# Reading a minibinder's interface with TraD

The target is the conjugal transfer protein TraD.

Target sequence: MRKVRDYDAELRALNDKARALKAKKVQQLGELVTSTGADALDPDTLAGALLAATESANADEREAWRVKGAAFFQGRGRKASRRAGGNTQGGHETGAGETPR

Starting binder: SAEVEREFRRLVRRFEILEEMKAELAPDKELDELFSDIDAFIDKLDRLVDETAREKDPEKKREMVKNTLRIIAKLNEILDILGDVVEFALNSQ

Predicted complex (target, then binder):
């Protein structure tokens, strides 16, 4: 072809970016399943619970689930910060047996 | 050719719909950059469609039509993936 533009290389790059974004989203959902312990459910039970959640029209129920999930992940954030030397404590409070916080 | 122009217009409309859907999402740097990159590629493809329509040599035009349709088809496949990403993000809000 007289075309000097490498359309195929650009298409491959675009495809790679799109696939990476999709894979990242799916991976994040998989990590949500394992971090909540939902992967311990048999597959049929997990699927049924997820379908019940997606089919629910009860706004109060959905809000309660959202609040519970947010609290769960907030607790995990605090635990990780403490192990890394704590963001509230960079060297930190109460764990300062030898050095006060 | 008429087929190339028709398929290109369908592609552009499809991308415009995805842009409208993305506008309802919170800003996402990687996603916004991909939309920008695709938009720039569509500008290049528009020029290729014009070049194909203006080609006078029947044999060269036939080859350009086939190549341009192949490129359009590959970009539609990318828009399939992009649509999945956008739908996941919308359903997560």
């Amino acid at each position: 072809m007289r075309k000097v533009r490498d359309y195929d290389a650009e298409l491959r790059a675009l495809n790679d970016k799109a696939r990476a974004l999709k894979a990242k989203k799916v991976q994040q959902l998989g990590e949500l399943v394992t971090s909540t312990g939902a992967d311990a459910l048999d597959p049929d039970t997990l699927a049924g619970a997820l379908l019940a959640a997606t089919e629910s029209a009860n706004a109060d129920e959905r809000e309660a689930w959202r609040v519970k999930g947010a609290a769960f992940f907030q607790g995990r954030g605090r635990k990780a910060s403490r192990r890394a030397g704590g963001n509230t404590q960079g060297g930190h409070e109460t764990g300062a047996g030898e050095t006060p916080r | 050719s008429a087929e190339v122009e028709r398929e290109f217009r369908r592609l552009v409309r499809r991308f415009e719909i995805l842009e409208e859907m993305k506008a309802e999402l919170a800003p996402d740097k990687e996603l916004d950059e991909l939309f920008s990159d695709i938009d720039a590629f569509i500008d290049k493809l528009d020029r290729l469609v014009d070049e194909t329509a203006r080609e006078k040599d029947p044999e060269k035009k036939r080859e350009m039509v086939k190549n341009t349709l192949r490129i359009i088809a590959k970009l539609n496949e990318i828009l399939d993936i992009l649509g999945d990403v956008v739908e996941f993000a919308l359903n997560s809000q």

Every structure and binding outcome here is a computer prediction, not a measurement.

## 1. A26P and K44N

The starting binder is our template, the best design so far. Its loop residue A26 makes no lasting target contact, while K44, in helix 2, packs against target E10 and forms a salt bridge with it. Would A26P with K44N be a gain or a loss for predicted binding?

Prediction: Neither. P26 stays off the target, while N44 rests against target R5 and makes a backbone hydrogen bond to Y7. These may offset the lost bridge and binder E30's lost contact with target L21.

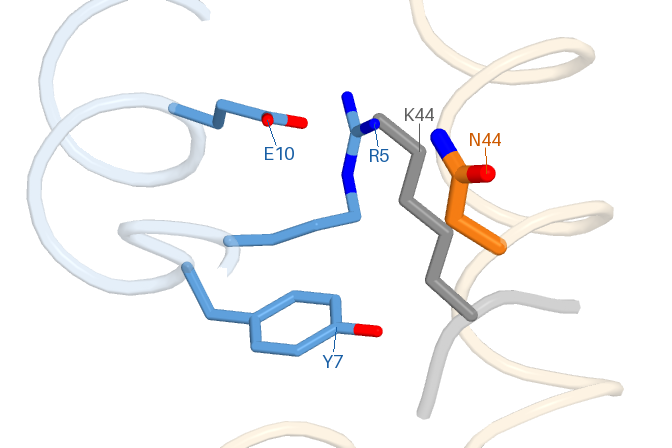
K44N beside target R5, Y7 and E10, with the old side chain gray, the new one orange and target residues blue. Throughout, dashed lines are the polar contacts of just the one model drawn; the text counts only contacts that most of the models share.

## 2. T52V

Binder T52, in helix 2, has no stable target contact. True or false: T52V would boost predicted affinity.

Prediction: False; affinity stays level. Valine swaps a hydroxyl for a methyl group but likewise finds no partner on TraD.

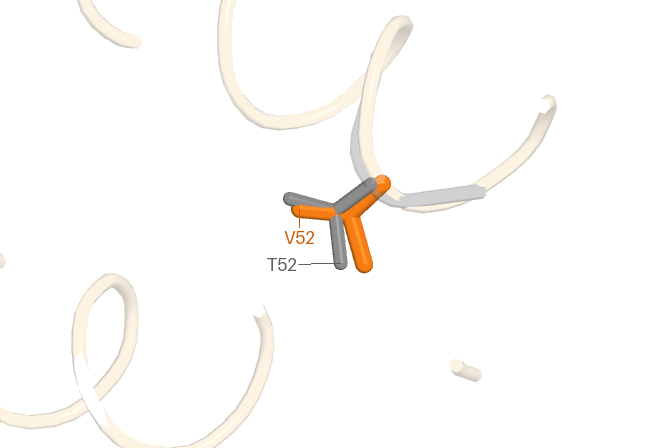
T52V, with the old binder overlaid on the new pose and no target residue near enough to draw.

## 3. A26P

Now take the binder's noncontacting loop alanine alone. Say whether A26P raises predicted binding.

Prediction: It doesn't; binding is flat. Binder V85 gains contact with target K25, but P26 engages nothing. The loop apparently tolerates proline's restricted backbone.

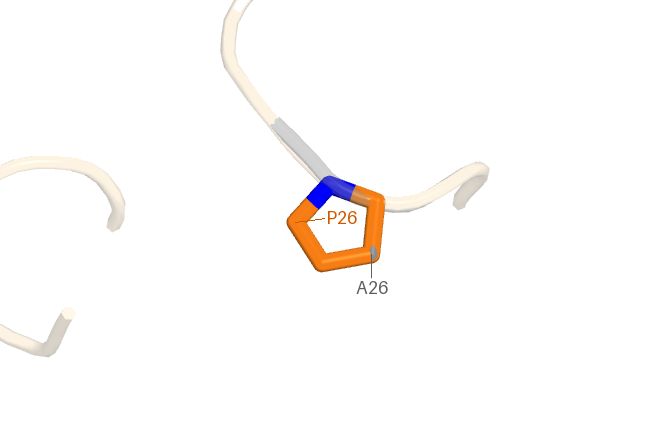
A26P, with the old binder superimposed on the new pose and no target residue close enough to show.

## 4. E30D

Binder E30, in helix 2, lies against target L21 and pairs its charge with K24. What is your call on E30D: keep, cut, or indifferent?

Prediction: Indifferent; binding is flat. The shorter aspartate loses the bridge and only grazes L21. A new salt bridge from binder E33 to target K17 may compensate.

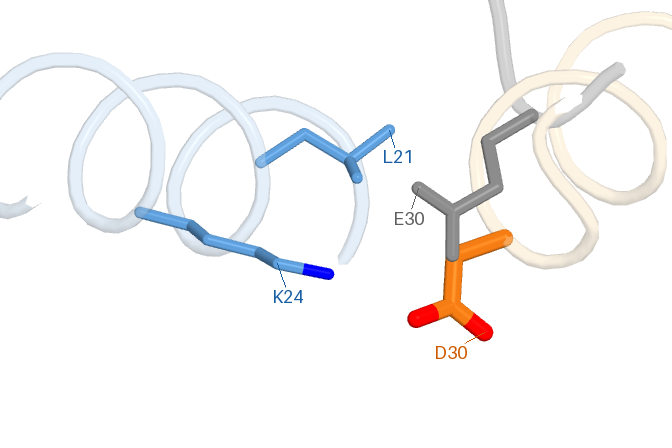
E30D with target L21 and K24.

## 5. L34M

Binder L34, in helix 2, nestles against target K17, A18 and L21. If the binder carried L34M, would its modelled binding strengthen?

Prediction: No, it would stay about the same. Methionine keeps those partners and adds target L14. Binder N67 reaches target V4, while binder E30 leaves L21. Either hydrophobic side chain seems to fill this site adequately.

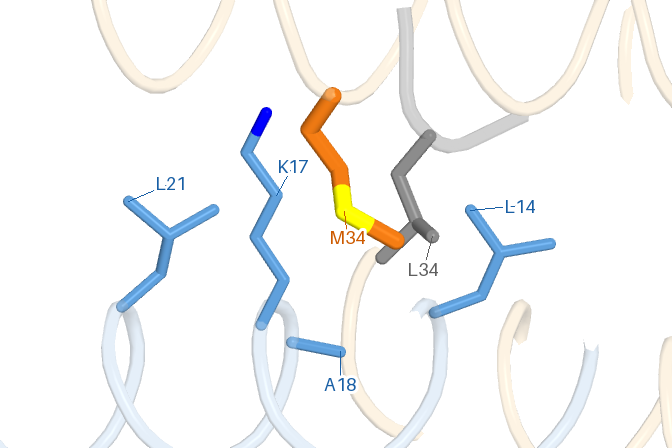
L34M among target L14, K17, A18 and L21.

## 6. R14M

Binder R14 sits in helix 1, without a consistent target contact. Is the R14M candidate expected to bind more tightly than the template?

Prediction: No, binding is essentially unchanged. Methionine also stays clear of TraD, so the charge here probably matters little.

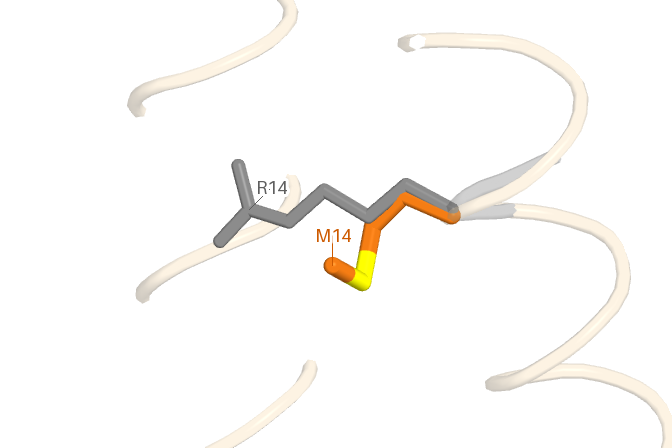
R14M, with the old binder laid over the new pose and no target residue within drawing range.

## 7. K44H and R70L

Binder K44 forms a salt bridge with target E10, and R70, in helix 3, forms one with target D8. Would K44H with R70L be a predicted gain or loss?

Prediction: Neither. Both bridges go: H44 makes a backbone hydrogen bond to target Y7, and L70 has no steady partner. Binder K74 takes over the pairing with D8, which may cushion the change.

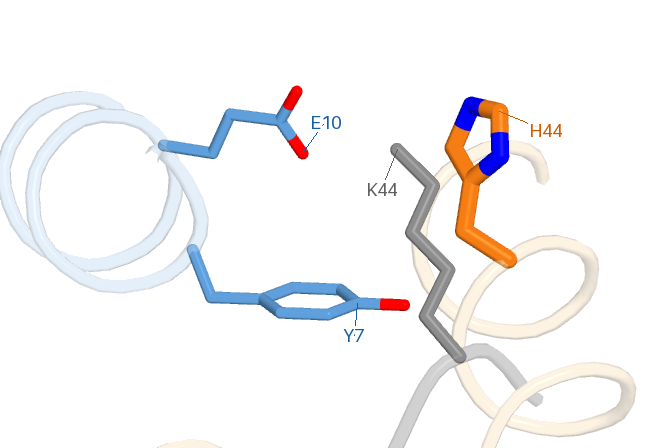
K44H with target Y7 and E10.

## 8. E51K

Binder E51, in helix 2, holds no persistent target contact. True or false: reversing its charge with E51K would raise predicted affinity.

Prediction: False; affinity holds level. Although target R2 and R5 are nearby, lysine forms no lasting contact either, so neither charge seems important.

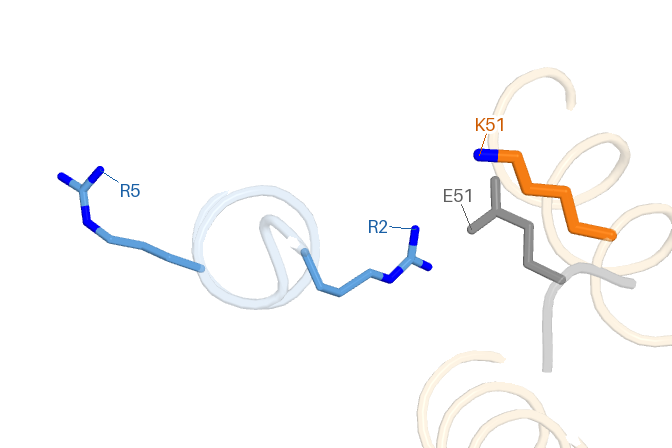
E51K near target R2 and R5.

## 9. F41V

Binder F41, in helix 2, presses against target Y7, E10, L11 and L14. Say whether F41V raises predicted binding.

Prediction: It doesn't; binding is flat. The much smaller valine loses L11 but keeps the others. Helix 3 also covers L11, which may explain why the ring is dispensable.

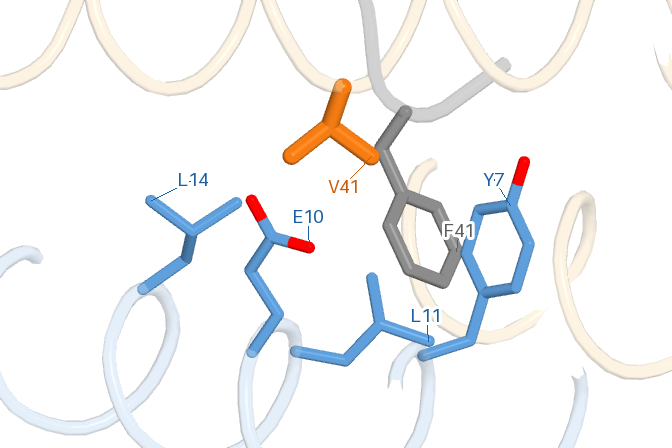
F41V facing target Y7, E10, L11 and L14.

## 10. G83L

Binder G83 lies in helix 3 and makes no regular contact with TraD. Your call on G83L: keep, cut, or indifferent?

Prediction: Keep; binding improves, and this candidate becomes the template. L83 makes no steady target contact either. Neighboring D84 gains a salt bridge to target K25 but stops packing against target K22, while binder E30 and I81 lose their packing on target L21 and R19, respectively.

Those shifts do not clearly explain the gain. Leucine favors helices far more than flexible glycine does, so it plausibly steadies the stretch that presents binder I81, D84 and V85.

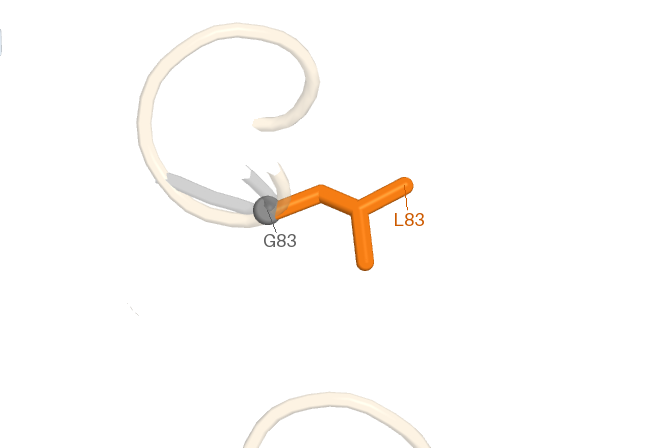
G83L, with the old binder overlaid on the new pose and no target residue near enough to draw.

## 11. K44H

In the G83L template, K44 packs and pairs with target E10 and makes a backbone hydrogen bond to Y7. If the binder carried K44H, would its predicted binding get stronger?

Prediction: No, it would stay about the same. Histidine keeps the Y7 bond and trades E10 for packing and a hydrogen bond with target R5, apparently an even exchange.

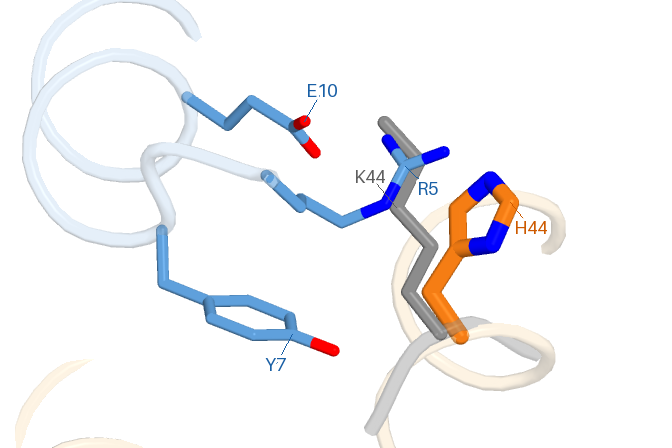
K44H with target R5, Y7 and E10.

## 12. L48W and I81Y

Binder L48, in helix 2, touches target Y7, while I81, in helix 3, rests on target A18 and K22. Is the candidate with L48W and I81Y expected to bind more tightly than the template?

Prediction: No; binding is weaker, so the template stands. W48 adds target K3 and V4, and Y81 adds R19. However, three binder-to-target links disappear: the K44 backbone bond to Y7, I78 packing on L11, and the D84 bridge to K25. The larger rings may disturb how the helices seat, though neither substitution can be blamed alone.

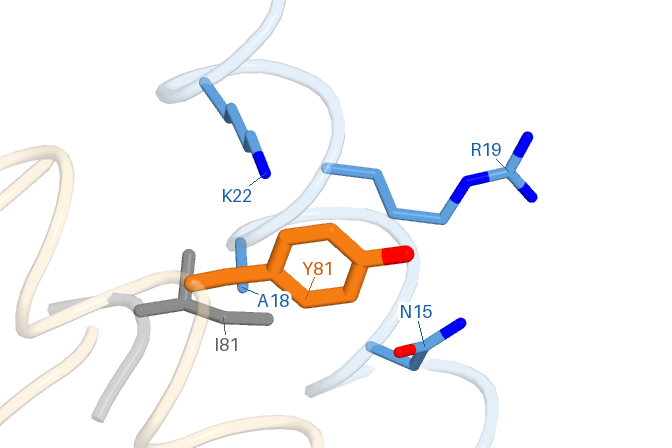
I81Y among target N15, A18, R19 and K22.

## 13. K44L and R70G

Binder K44 and R70 still pair with target E10 and D8, respectively. Would K44L with R70G be a gain or a loss for modelled binding?

Prediction: Neither. L44 retains only the backbone bond to target Y7, and G70 loses contact. Binder D84 replaces I81 in packing against target K22. Binder K74 again picks up D8, suggesting that it can stand in for R70.

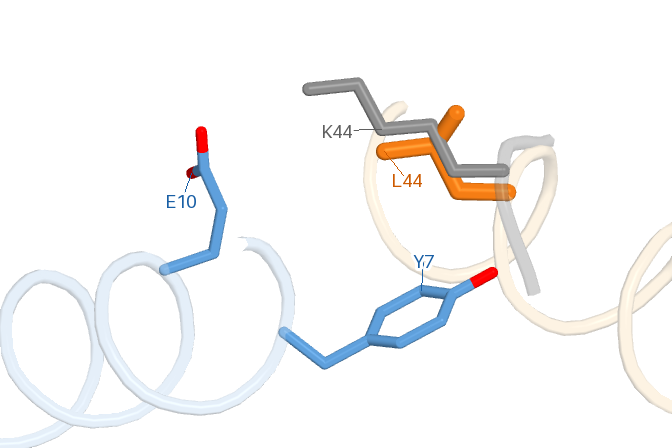
K44L with target Y7 and E10.

## 14. K44R

Binder K44 contacts both target E10 and Y7. True or false: K44R, which preserves the positive charge, would boost predicted affinity.

Prediction: False; affinity stays level. Arginine keeps the E10 bridge but loses the packing there and the Y7 bond. With or without positive charge, this position has so far made little difference.

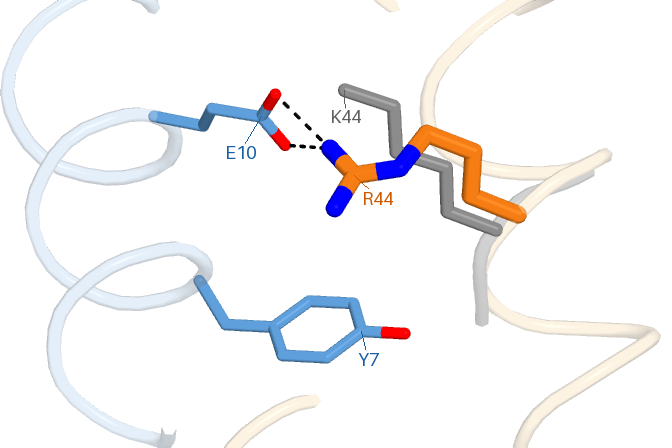
K44R beside target Y7 and E10.

## 15. E30Q and R70H

Binder E30 now only brushes target L21 and K24, while R70 bridges to target D8. Say whether E30Q with R70H raises predicted binding.

Prediction: It doesn't; binding is flat. Q30 hydrogen-bonds to K24, while H70 hardly reaches D8. The changes may cancel, or both may be minor.

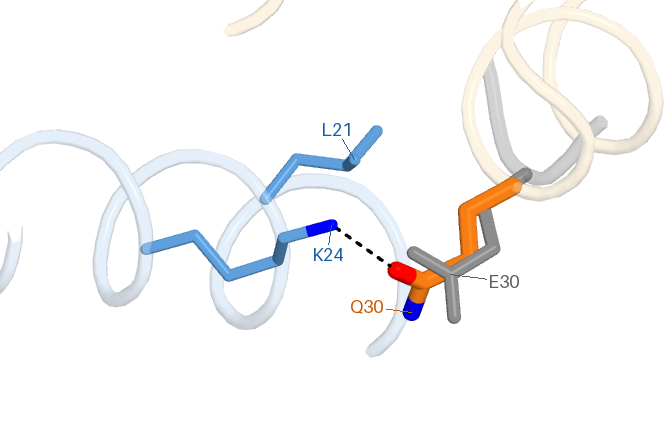
E30Q with target L21 and K24.

## 16. K22H and K44N

The binder's own K22, in helix 1, has no sustained target contact, while K44 engages target E10 and Y7. Your call on K22H with K44N: keep, cut, or indifferent?

Prediction: Keep; binding improves, and both substitutions join G83L in the template. H22 stays off the target. N44 gives up E10, retains the Y7 backbone bond, and both packs against and hydrogen-bonds to target R5. Binder D84 takes over from I81 in packing against target K22.

A neutral amide may suit the nearby arginine better than lysine does. Yet H44 makes similar contacts without a gain, and K44N brings none in candidate 1, so neither substitution earns the credit alone.

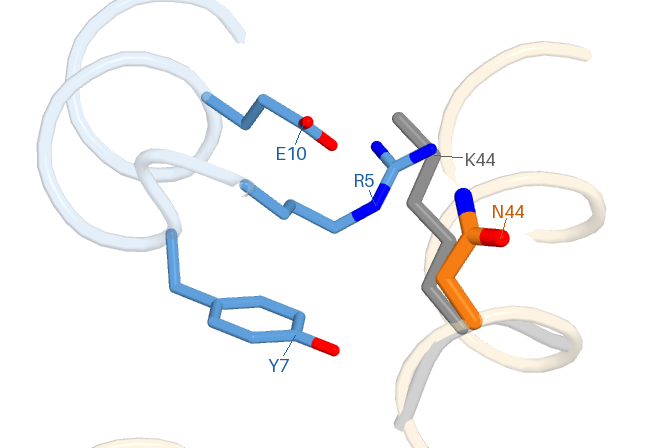
K44N with target R5, Y7 and E10.

## 17. L31I

Binder L31, in helix 2, leans on target L21. If the binder carried L31I, would its predicted binding strengthen?

Prediction: No, it would stay about the same. Isoleucine keeps that contact, although binder L34 loses its own with L21. Either isomer seems to provide enough hydrophobic surface.

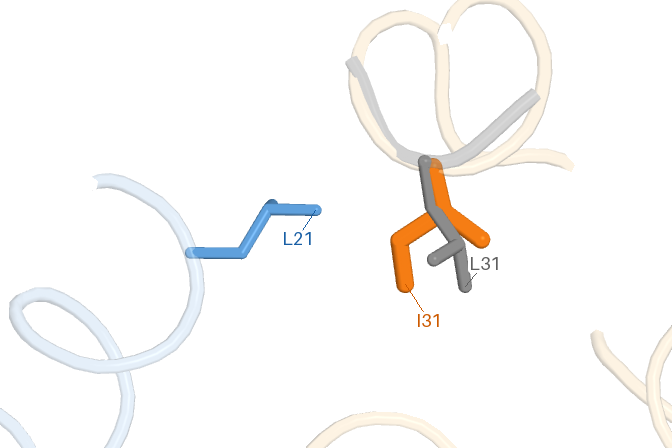
L31I against target L21.

## What TraD wants from a binder

The best design is candidate 16, carrying K22H, K44N and G83L. It is predicted to bind far better than the starting binder, with a confidently modelled interface.

Final binder: SAEVEREFRRLVRRFEILEEMHAELAPDKELDELFSDIDAFIDNLDRLVDETAREKDPEKKREMVKNTLRIIAKLNEILDILLDVVEFALNSQ

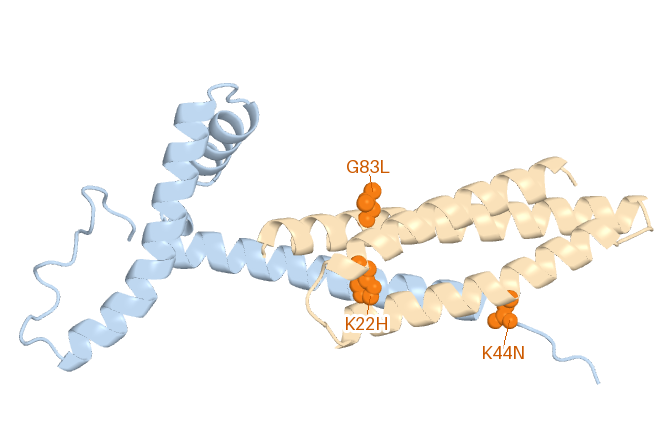
The final complex, with the target pale blue, the binder pale orange and side chains that differ from the start as orange spheres.

The predictions favor two helices laying hydrophobic side chains along target Y7, L11, L14, A18 and L21. Helix 2 supplies L31, L34, I38, F41 and L48, and helix 3 supplies I71, L75, I78, I81 and V85, with F88 covering target K25, Q28 and L29. Isoleucine at 31, methionine at 34 and valine at 41 are each tolerated.

Complementary charges border this strip. Binder D28 pairs with target K24, D37 with K17, D84 with K22 and K25, and R70 with D8, although R70 appears replaceable. Binder position 44 accepts varied side chains, and the best design pairs asparagine there with histidine at 22.

The predictions also favor leucine over glycine at binder position 83, probably for helix stability. They disfavor bulky aromatics at 48 and 81 together, where extra contacts come with the loss of established ones.